# Nanobody recognition of a glutaredoxin domain-containing protein

The target is a glutaredoxin domain-containing protein from Candidatus Nanogingivalaceae bacterium.

Target sequence: MAKVVYVYTKPNCVQCRMVKRYLDNKKIPFIEINIENDEDVINFLKGQGISSAPAIFYGETDKNNGLLLENATNFTGNNQNELKKLVEFFE

Starting nanobody (VHH), numbered sequentially like the target: EVQLVESGGGLVQPGGSLRLSCTASGMTSSLLLMGWYRQAPGNQRELAATISNKTTPKYADSVKGRFTISRDKNTVYLQMNSLKPEDTAVYYCHLLTFKGRRYLKFYWGQGTQVTVSS

Predicted starting complex, target first:
């Protein structure tokens, strides 16, 4: 089981770059998922009620290296309070 | 079910080259990311290189300029040039895809040994 961060991004997104920079500075590994024209990604985010980028999901994988994203902690935008909680999860 | 078939590892002298390949099959959704992690004895598994569906490739600093990742559909390649003893590790092919609508999963290959020794 491992701790993971997924960052959903779109092109030309200032807040996306700010979040990625913040995580890099904290030395937290993350996986960037580009939303642009990916129907599976778009349909997932719509199903979660998410309409803006960046969208951040984090949690711990199960024994099969998977994460059910409804059970992950998530937030959108360059939200400093939520980013601090994310960093504390990795401590 | 998702399957990963790796090849291309082996023994090579310092300064040599190897080309790894990995073919993925059985996905029900688009591949969001493919790549290679490596694990030397006594260490944690670490990123070597990744290539996503829409972004430029990402490399570990230790391999940048020497390794090149590329992708052709469901096959990912790692061209490893100017190999050093420090590159000795088991190299794992890896991918990220949805399994169903809401389950995001990493898959790992069996690993292929790369040994750089004189």
């Amino acid at each position: 089981m491992a701790k993971v961060v997924y960052v959903y991004t779109k092109p030309n997104c200032v807040q996306c770059r700010m979040v990625k920079r913040y995580l890099d500075n904290k030395k937290i590994p993350f996986i960037e998922i580009n939303i642009e024209n990916d129907e599976d990604v778009i349909n997932f985010l719509k199903g979660q009620g998410i309409s803006s980028a960046p969208a951040i999901f984090y949690g711990e994988t199960d024994k099969n290296n998977g994460l059910l994203l409804e059970n992950a902690t998530n937030f959108t935008g360059n939200n400093q309070n939520e980013l601090k909680k994310l960093v504390e999860f990795f401590e | 079910e998702v399957q990963l078939v790796e090849s291309g590892g082996g023994l090579v002298q310092p300064g040599g080259s190897l080309r790894l390949s990995c073919t993925a099959s059985g996905m029900t959704s688009s591949l969001l990311l493919m790549g290679w992690y490596r694990q030397a004895p006594g260490n944690q598994r670490e990123l070597a290189a990744t290539i996503s569906n829409k972004t430029t490739p990402k490399y570990a600093d230790s391999v940048k300029g020497r390794f090149t990742i590329s992708r052709d559909k469901n096959t990912v390649y790692l061209q490893m040039n100017s190999l050093k003893p420090e590159d000795t590790a088991v190299y794992y092919c890896h991918l990220l895809t949805f399994k169903g609508r809401r389950y995001l999963k990493f898959y790992w290959g069996q690993g292929t040994q790369v040994t750089v020794s004189s």

All structures and binding outcomes here are computed predictions, and none has been measured.

## Design 1: S29N+F106G

Relative to the starting nanobody, S29N+F106G is predicted to be beneficial and becomes the baseline. In CDR1, position 29 gives up a faint contact with target D40. In CDR3, glycine loses the phenylalanine's packing against target I31 and its backbone hydrogen bond to N65. The binder shifts, bringing its L32 and L33 against target I35 and its framework Y37 into a hydrogen bond with the backbone of target E32. The gain may come from this repositioning, since neither new residue makes a firm contact.

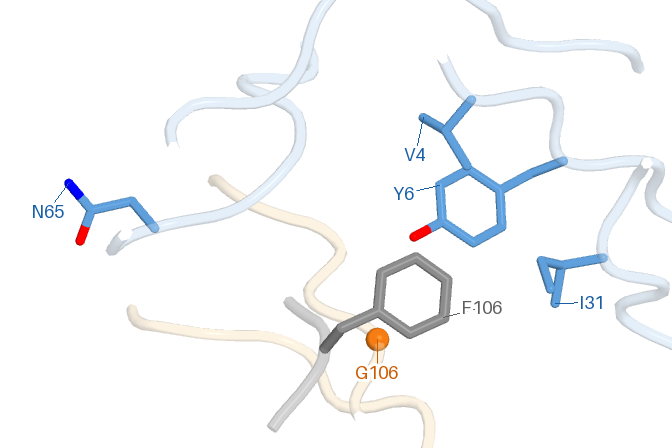
F106G near target V4, Y6, I31 and N65, with the old side chain gray, the new one orange and target residues blue. Throughout, dashed lines are the polar contacts of just the one model drawn; the discussion ignores those that don't recur across predictions.

## Design 2: S52V+T55K

Predicted binding is reduced by S52V+T55K. Both CDR2 residues originally lie against target I35, whereas the valine meets D38 and the lysine hydrogen-bonds to the backbone of N37. Binder L32 and L33 also leave I35, and binder T50 loses its hydrogen bond to target N34. The new contacts apparently do not repay these losses.

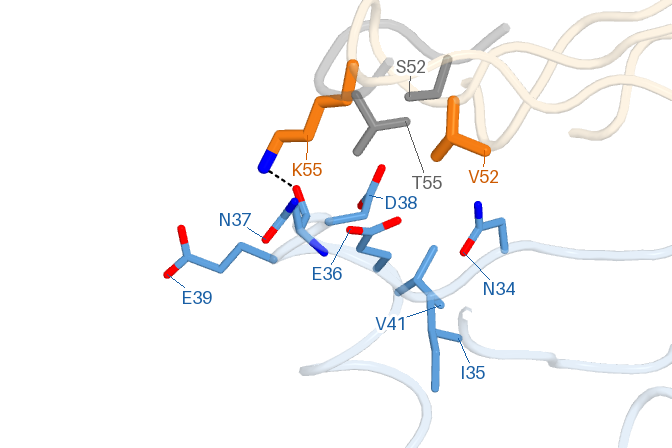
S52V+T55K beside target N34, I35, E36, N37 and D38.

## Design 3: F98L+K105Q+G106Y

The CDR3 changes F98L+K105Q+G106Y greatly improve predicted binding and are carried forward. Where glycine only grazed target Y6, the tyrosine covers V4, I31, T61 and N65 and restores the backbone hydrogen bond to N65. Position 105 moves its hydrogen bond from the backbone of target K63 to that of N64, while position 98 loses contact with target F44. Binder Y103 also regains its hold on target D62. A better-seated CDR3 plausibly explains the gain, though no single change can take the credit.

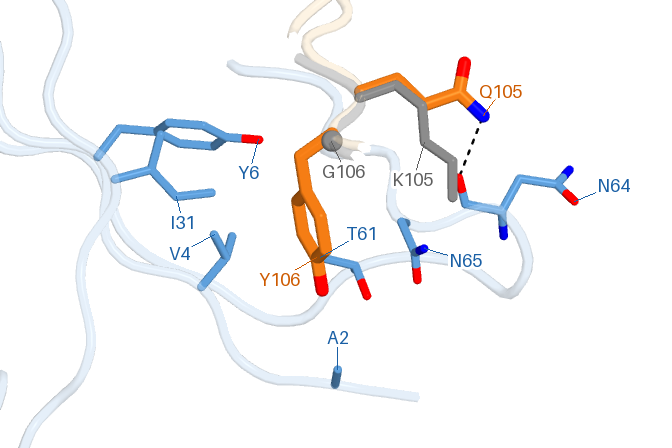
K105Q+G106Y with target V4, I31, T61, N64 and N65.

## Design 4: Y103D+Y106F

Y103D+Y106F is predicted to be strongly deleterious, and no reliable complex emerges. In the baseline, binder Y103 hydrogen-bonds to target D62 and lies along G66, L67 and L68. Aspartate removes the ring and would bring a negative charge toward D62. This seems harsher than removing the hydroxyl at 106, but the effects are not separated.

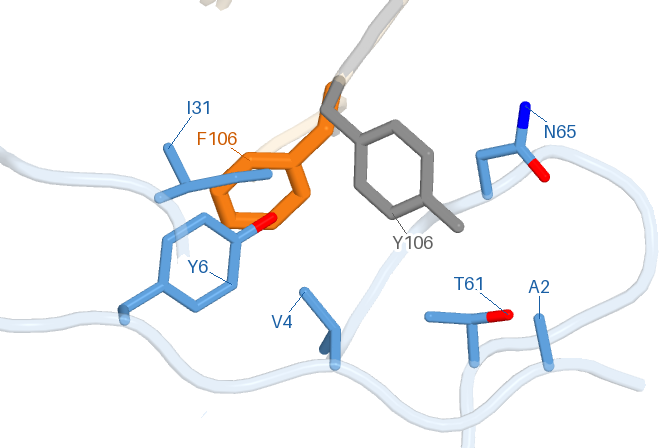
Y106F laid onto the baseline pose, near target V4, I31, T61 and N65.

## Design 5: K54Y+Q105T

With K54Y+Q105T, predicted binding falls sharply and the binder's placement becomes uncertain. K54 in CDR2 has no lasting contact to lose, whereas binder Q105 hydrogen-bonds to the backbone of target N64 and touches G66. The shorter, branched threonine may not reach as far, although the added bulk at 54 could also interfere.

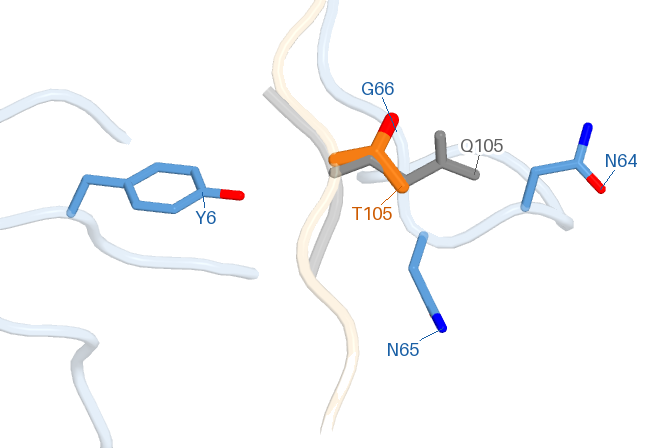
Q105T beside target N64, N65 and G66.

## Design 6: R101L+Y103R

R101L+Y103R greatly reduces predicted binding, leaving no dependable pose. Binder R101 only brushes target F44, so the larger loss is probably at 103. Arginine could in principle pair with target D62, but its flexible chain may substitute poorly for a flat ring along G66 to L68.

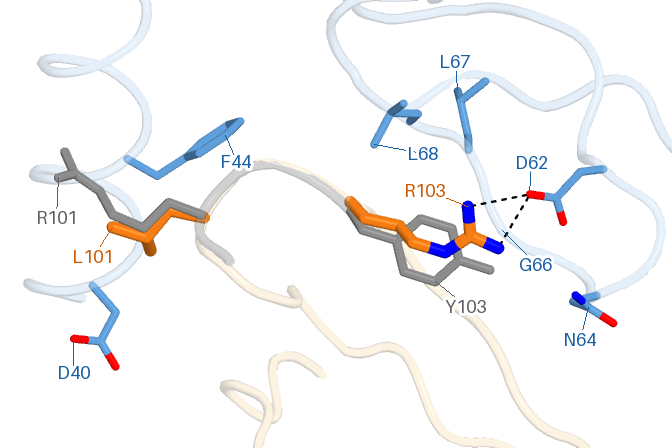
R101L+Y103R with target F44, D62, G66, L67 and L68.

## Design 7: R101T+Y103I

The pair R101T+Y103I is predicted to be highly deleterious, again without a trustworthy complex. Isoleucine is hydrophobic but has neither tyrosine's flat face nor a hydroxyl for target D62. Hydrophobicity alone seems insufficient at 103, with the caveat that 101 changes too.

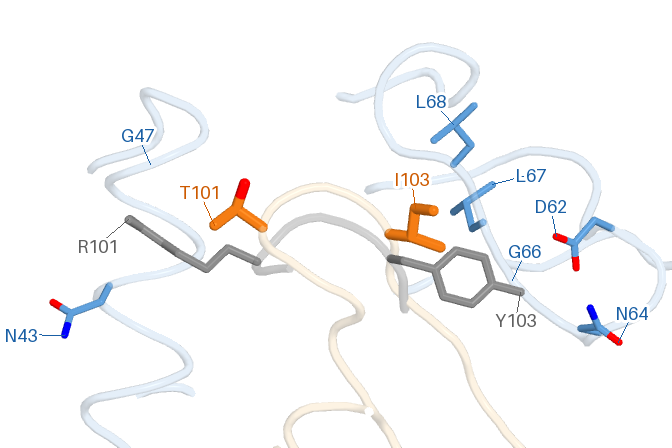
R101T+Y103I near target N43, D62, G66, L67 and L68.

## Design 8: Y103S+L104W+Y106K

Predicted binding is severely reduced by Y103S+L104W+Y106K, and the pose is unresolved. Both tyrosine rings disappear. Between them, binder L104 normally rests against target Y6 and L69 and shares a backbone hydrogen bond with L67. Tryptophan may crowd this site, but any of the changes could be responsible.

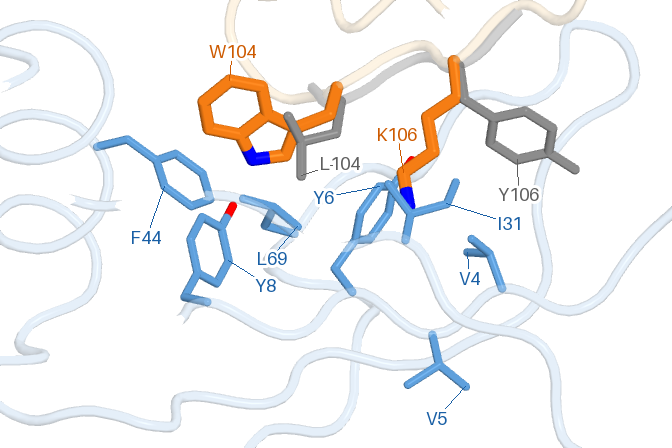
L104W+Y106K laid onto the baseline pose, near target V4, Y6, I31 and L69.

## Design 9: R101P

R101P is predicted to be neutral and is not kept. Arginine and proline both merely skim target F44. Since this CDR3 position tolerates losing its charge and having its backbone constrained, the large losses in designs 6 and 7 more likely stem from replacing Y103.

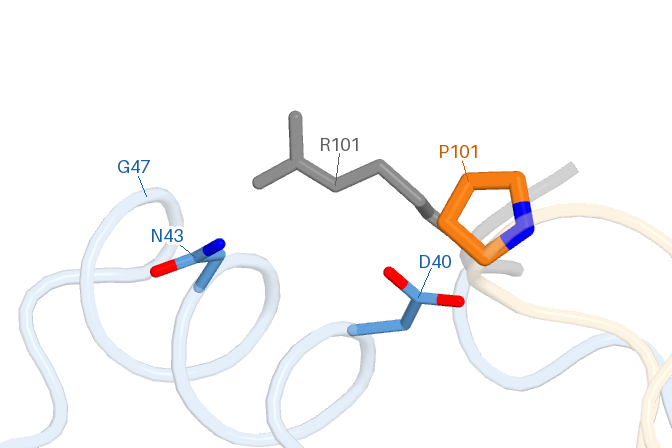
R101P near target D40, N43 and G47.

## Design 10: T55W+L98I+Y106I

The combination T55W+L98I+Y106I reduces predicted binding. Neither binder W55 nor I98 finds a stable partner. The isoleucine at 106 keeps target I31 and the backbone bond to N65 but no longer covers V4 or T61. Binder Y37 also loses its bond to target E32, and a new salt bridge from binder K58 to E32 evidently does not compensate.

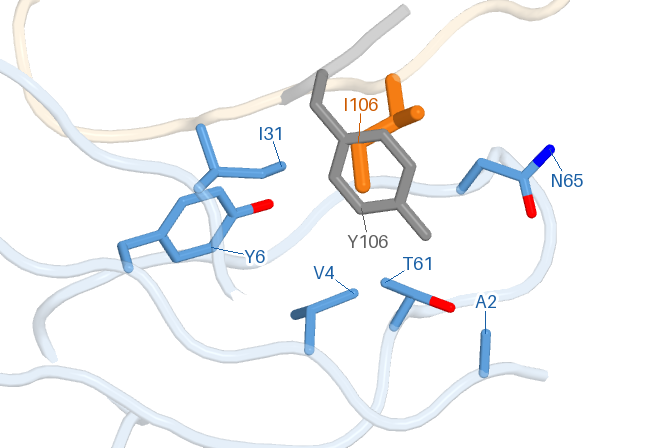
Y106I with target V4, I31, T61 and N65.

## Design 11: L98F+R101Q+Y103F

A large drop in predicted binding follows L98F+R101Q+Y103F. It comes although binder F98 gains contact with target D40, V41 and F44, while Q101 stays peripheral. Phenylalanine at 103 cannot hydrogen-bond to target D62 and retains only L68. This suggests that the hydroxyl helps position the ring, though the accompanying changes and the lost bond from binder Y37 to target E32 may contribute.

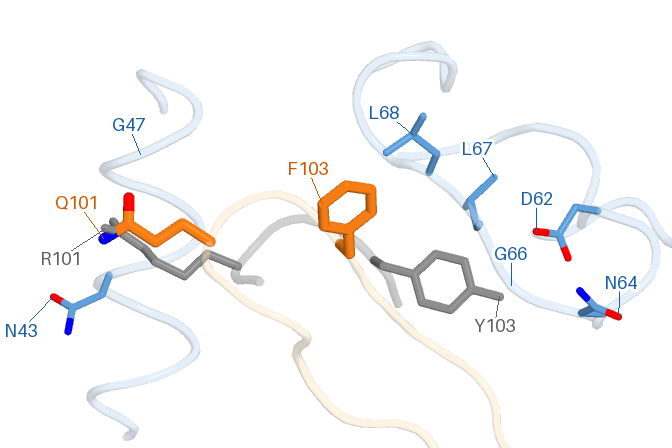
R101Q+Y103F near target N43, D62, G66, L67 and L68.

## Design 12: P57A+L104I+Y106T

P57A+L104I+Y106T is predicted to be strongly deleterious. Binder position 57 stays out of contact, and I104 keeps the leucine's partners. Threonine at 106 hydrogen-bonds to target Y6 but abandons V4 and T61. The contacts do not fully explain so large a loss, and altered loop conformation may play a part.

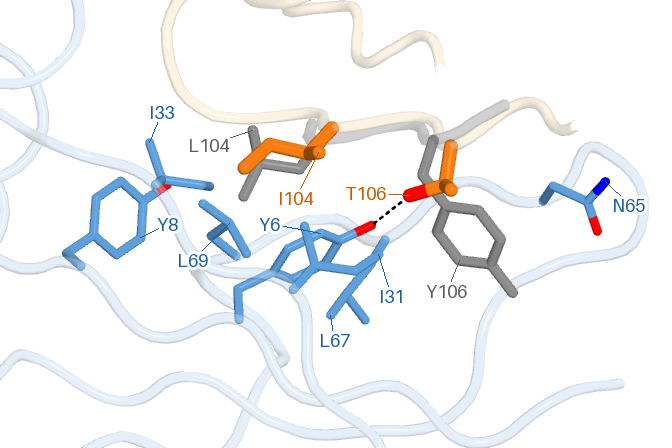
L104I+Y106T with target Y6, I31, N65, L67 and L69.

## Design 13: K58N

Predicted binding is improved by K58N, which joins the baseline. Both side chains at this CDR2 position touch target N34, but asparagine adds a hydrogen bond to E32. Framework Q44 of the binder also gains contact with target P29. Although lysine looks like the natural partner for glutamate, it makes no salt bridge in the preceding baseline, and the short amide may simply fit the spacing better.

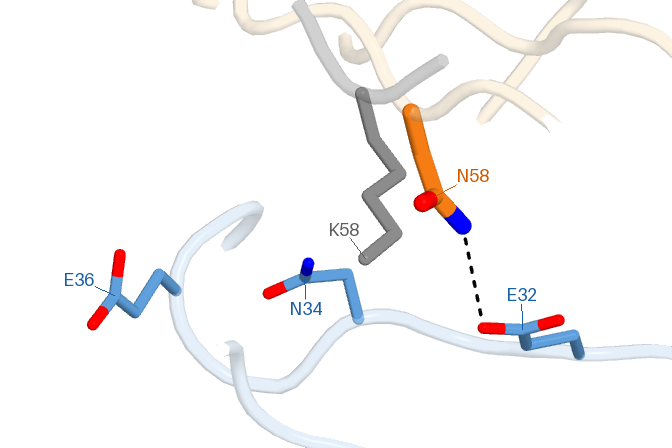
K58N beside target E32, N34 and E36.

## Design 14: Y106I

On its own, Y106I is predicted to be deleterious. Isoleucine preserves the contact with target I31 and the backbone bond to N65, and it picks up Y6. However, it loses the tyrosine's packing against V4, T61 and N65. This isolated change shows that the side chain matters to the prediction, probably through the breadth of surface it covers.

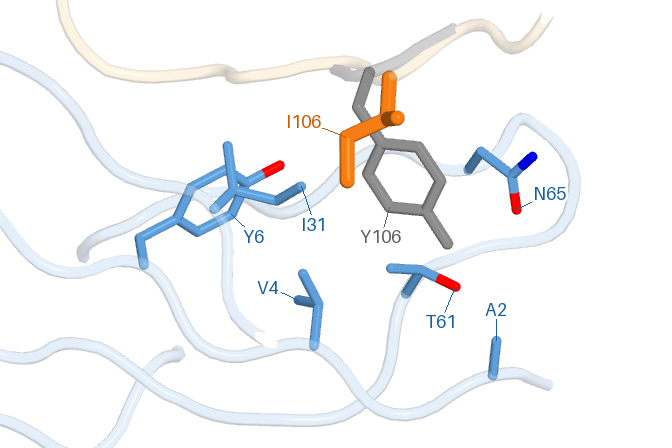
Y106I among target V4, Y6, I31, T61 and N65.

## Design 15: K54Y+Y103I+Y106N

Predicted binding is greatly reduced with K54Y+Y103I+Y106N. Binder Y54 reaches target D38, but I103 keeps only G66 and L68 and loses the bond to D62. Asparagine at 106 hydrogen-bonds to target Y6 while giving up V4, T61 and the backbone bond to N65. Neighboring binder R102 and Q105 also lose contacts, suggesting that the whole CDR3 segment loosens.

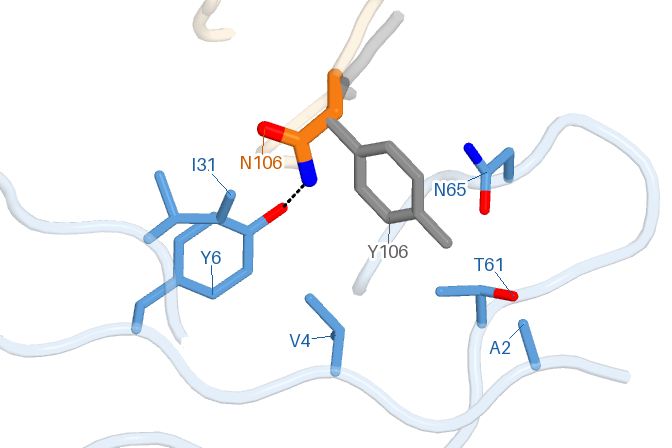
Y106N near target V4, Y6, I31, T61 and N65.

## Design 16: L33F+Y106L

L33F+Y106L lowers predicted binding. In CDR1, phenylalanine keeps the contact with target I33 and adds N34. Leucine at 106 resembles isoleucine, holding target I31 and the backbone bond to N65 without reaching V4 or T61. That smaller footprint could account for the loss, leaving the effect of L33F uncertain.

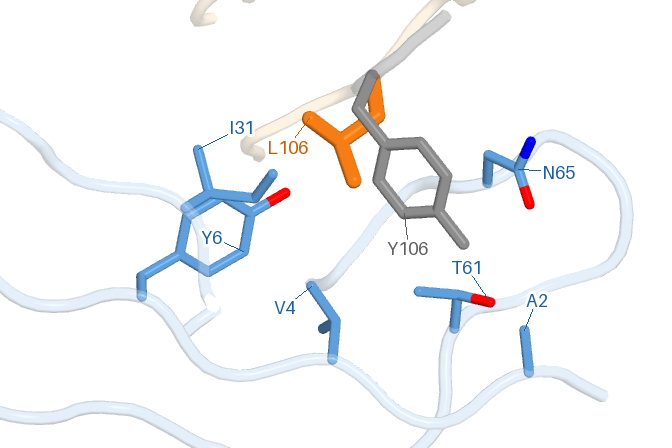
Y106L with target V4, I31, T61 and N65.

## Design 17: N58L+R101L+Y103N

The changes N58L+R101L+Y103N are predicted to be severely deleterious and yield no credible pose. Leucine cannot make the hydrogen bond from binder 58 to target E32, nor the salt bridge that binder R101 forms with target D40 in the current baseline. Asparagine at 103 is polar but probably too small to span target D62 and G66 to L68. Each loss may contribute.

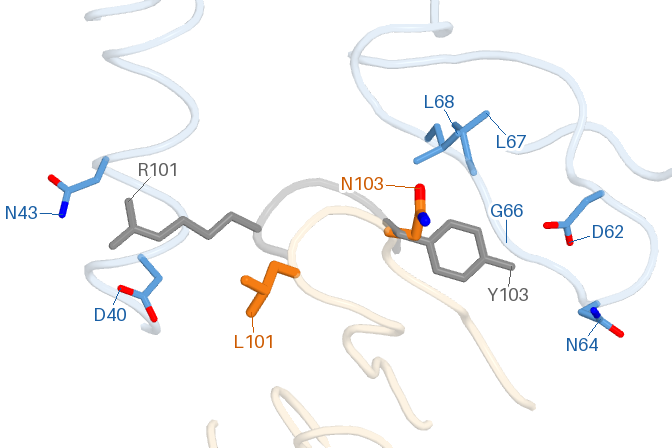
R101L+Y103N laid onto the baseline pose, near target D40, D62, G66 and L68.

## Design 18: L33P+L96Y

With L33P+L96Y, predicted binding is much reduced. Both binder leucines originally rest against target I33, and L96 at the base of CDR3 also touches target Y6. Proline leaves I33, tyrosine loses Y6, and binder R102 loses packing against target L68 and E70. Backbone distortion by proline or crowding by tyrosine could explain this wider disturbance.

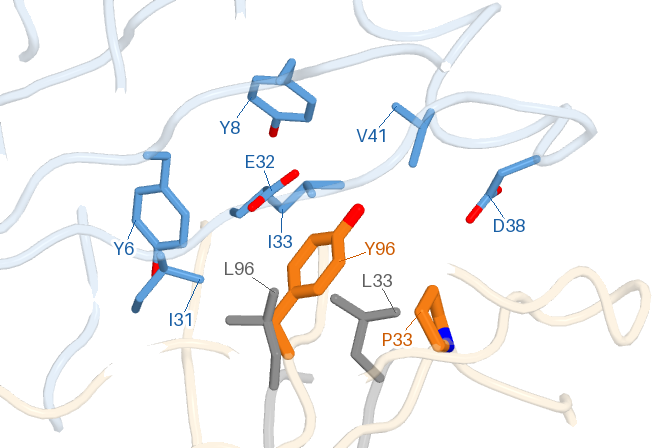
L33P+L96Y near target Y6, I31, I33 and D38.

## What the target favors

Design 13 is the best overall, with predicted binding far above that of the start and a confidently modelled interface. Its net changes are S29N+K58N+F98L+K105Q+F106Y.

Final sequence: EVQLVESGGGLVQPGGSLRLSCTASGMTNSLLLMGWYRQAPGNQRELAATISNKTTPNYADSVKGRFTISRDKNTVYLQMNSLKPEDTAVYYCHLLTLKGRRYLQYYWGQGTQVTVSS

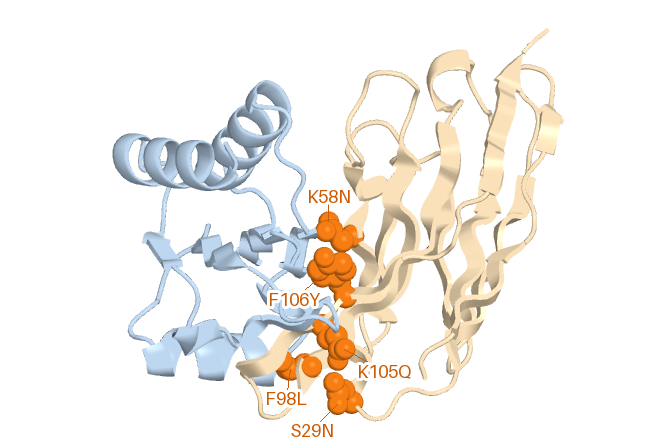
The final complex, with the target pale blue, the binder pale orange and side chains that differ from the start shown as orange spheres.

The predictions favor a CDR3 that runs along target N64 to E70, secured by backbone hydrogen bonds from binder 102, 104 and 106. Tyrosine is preferred at 103, where it bonds to target D62 and lies on G66 to L68, and at 106, where it spans target V4, I31, T61 and N65. Binder R102 pairs with target E70, and Q105 bonds to the backbone of target N64.

Around this segment, the favored design places leucines at binder 33, 96 and 104 against the hydrophobic surface of target I33, Y6 and L69. A short amide at binder 58 suits target E32, while framework Y37 and Q44 add hydrogen bonds to target E32, D24 and I28. Binder 101 appears tolerant, although that test precedes its salt bridge with target D40.

The predictions argue most consistently against replacing Y103, although it is never changed alone, and against smaller side chains at 106. Proline at 33, bulk at 96 or 104 and threonine at 105 are also suspect, but appear only in combinations. New contacts elsewhere do not make up for the loss of either tyrosine in any modelled design.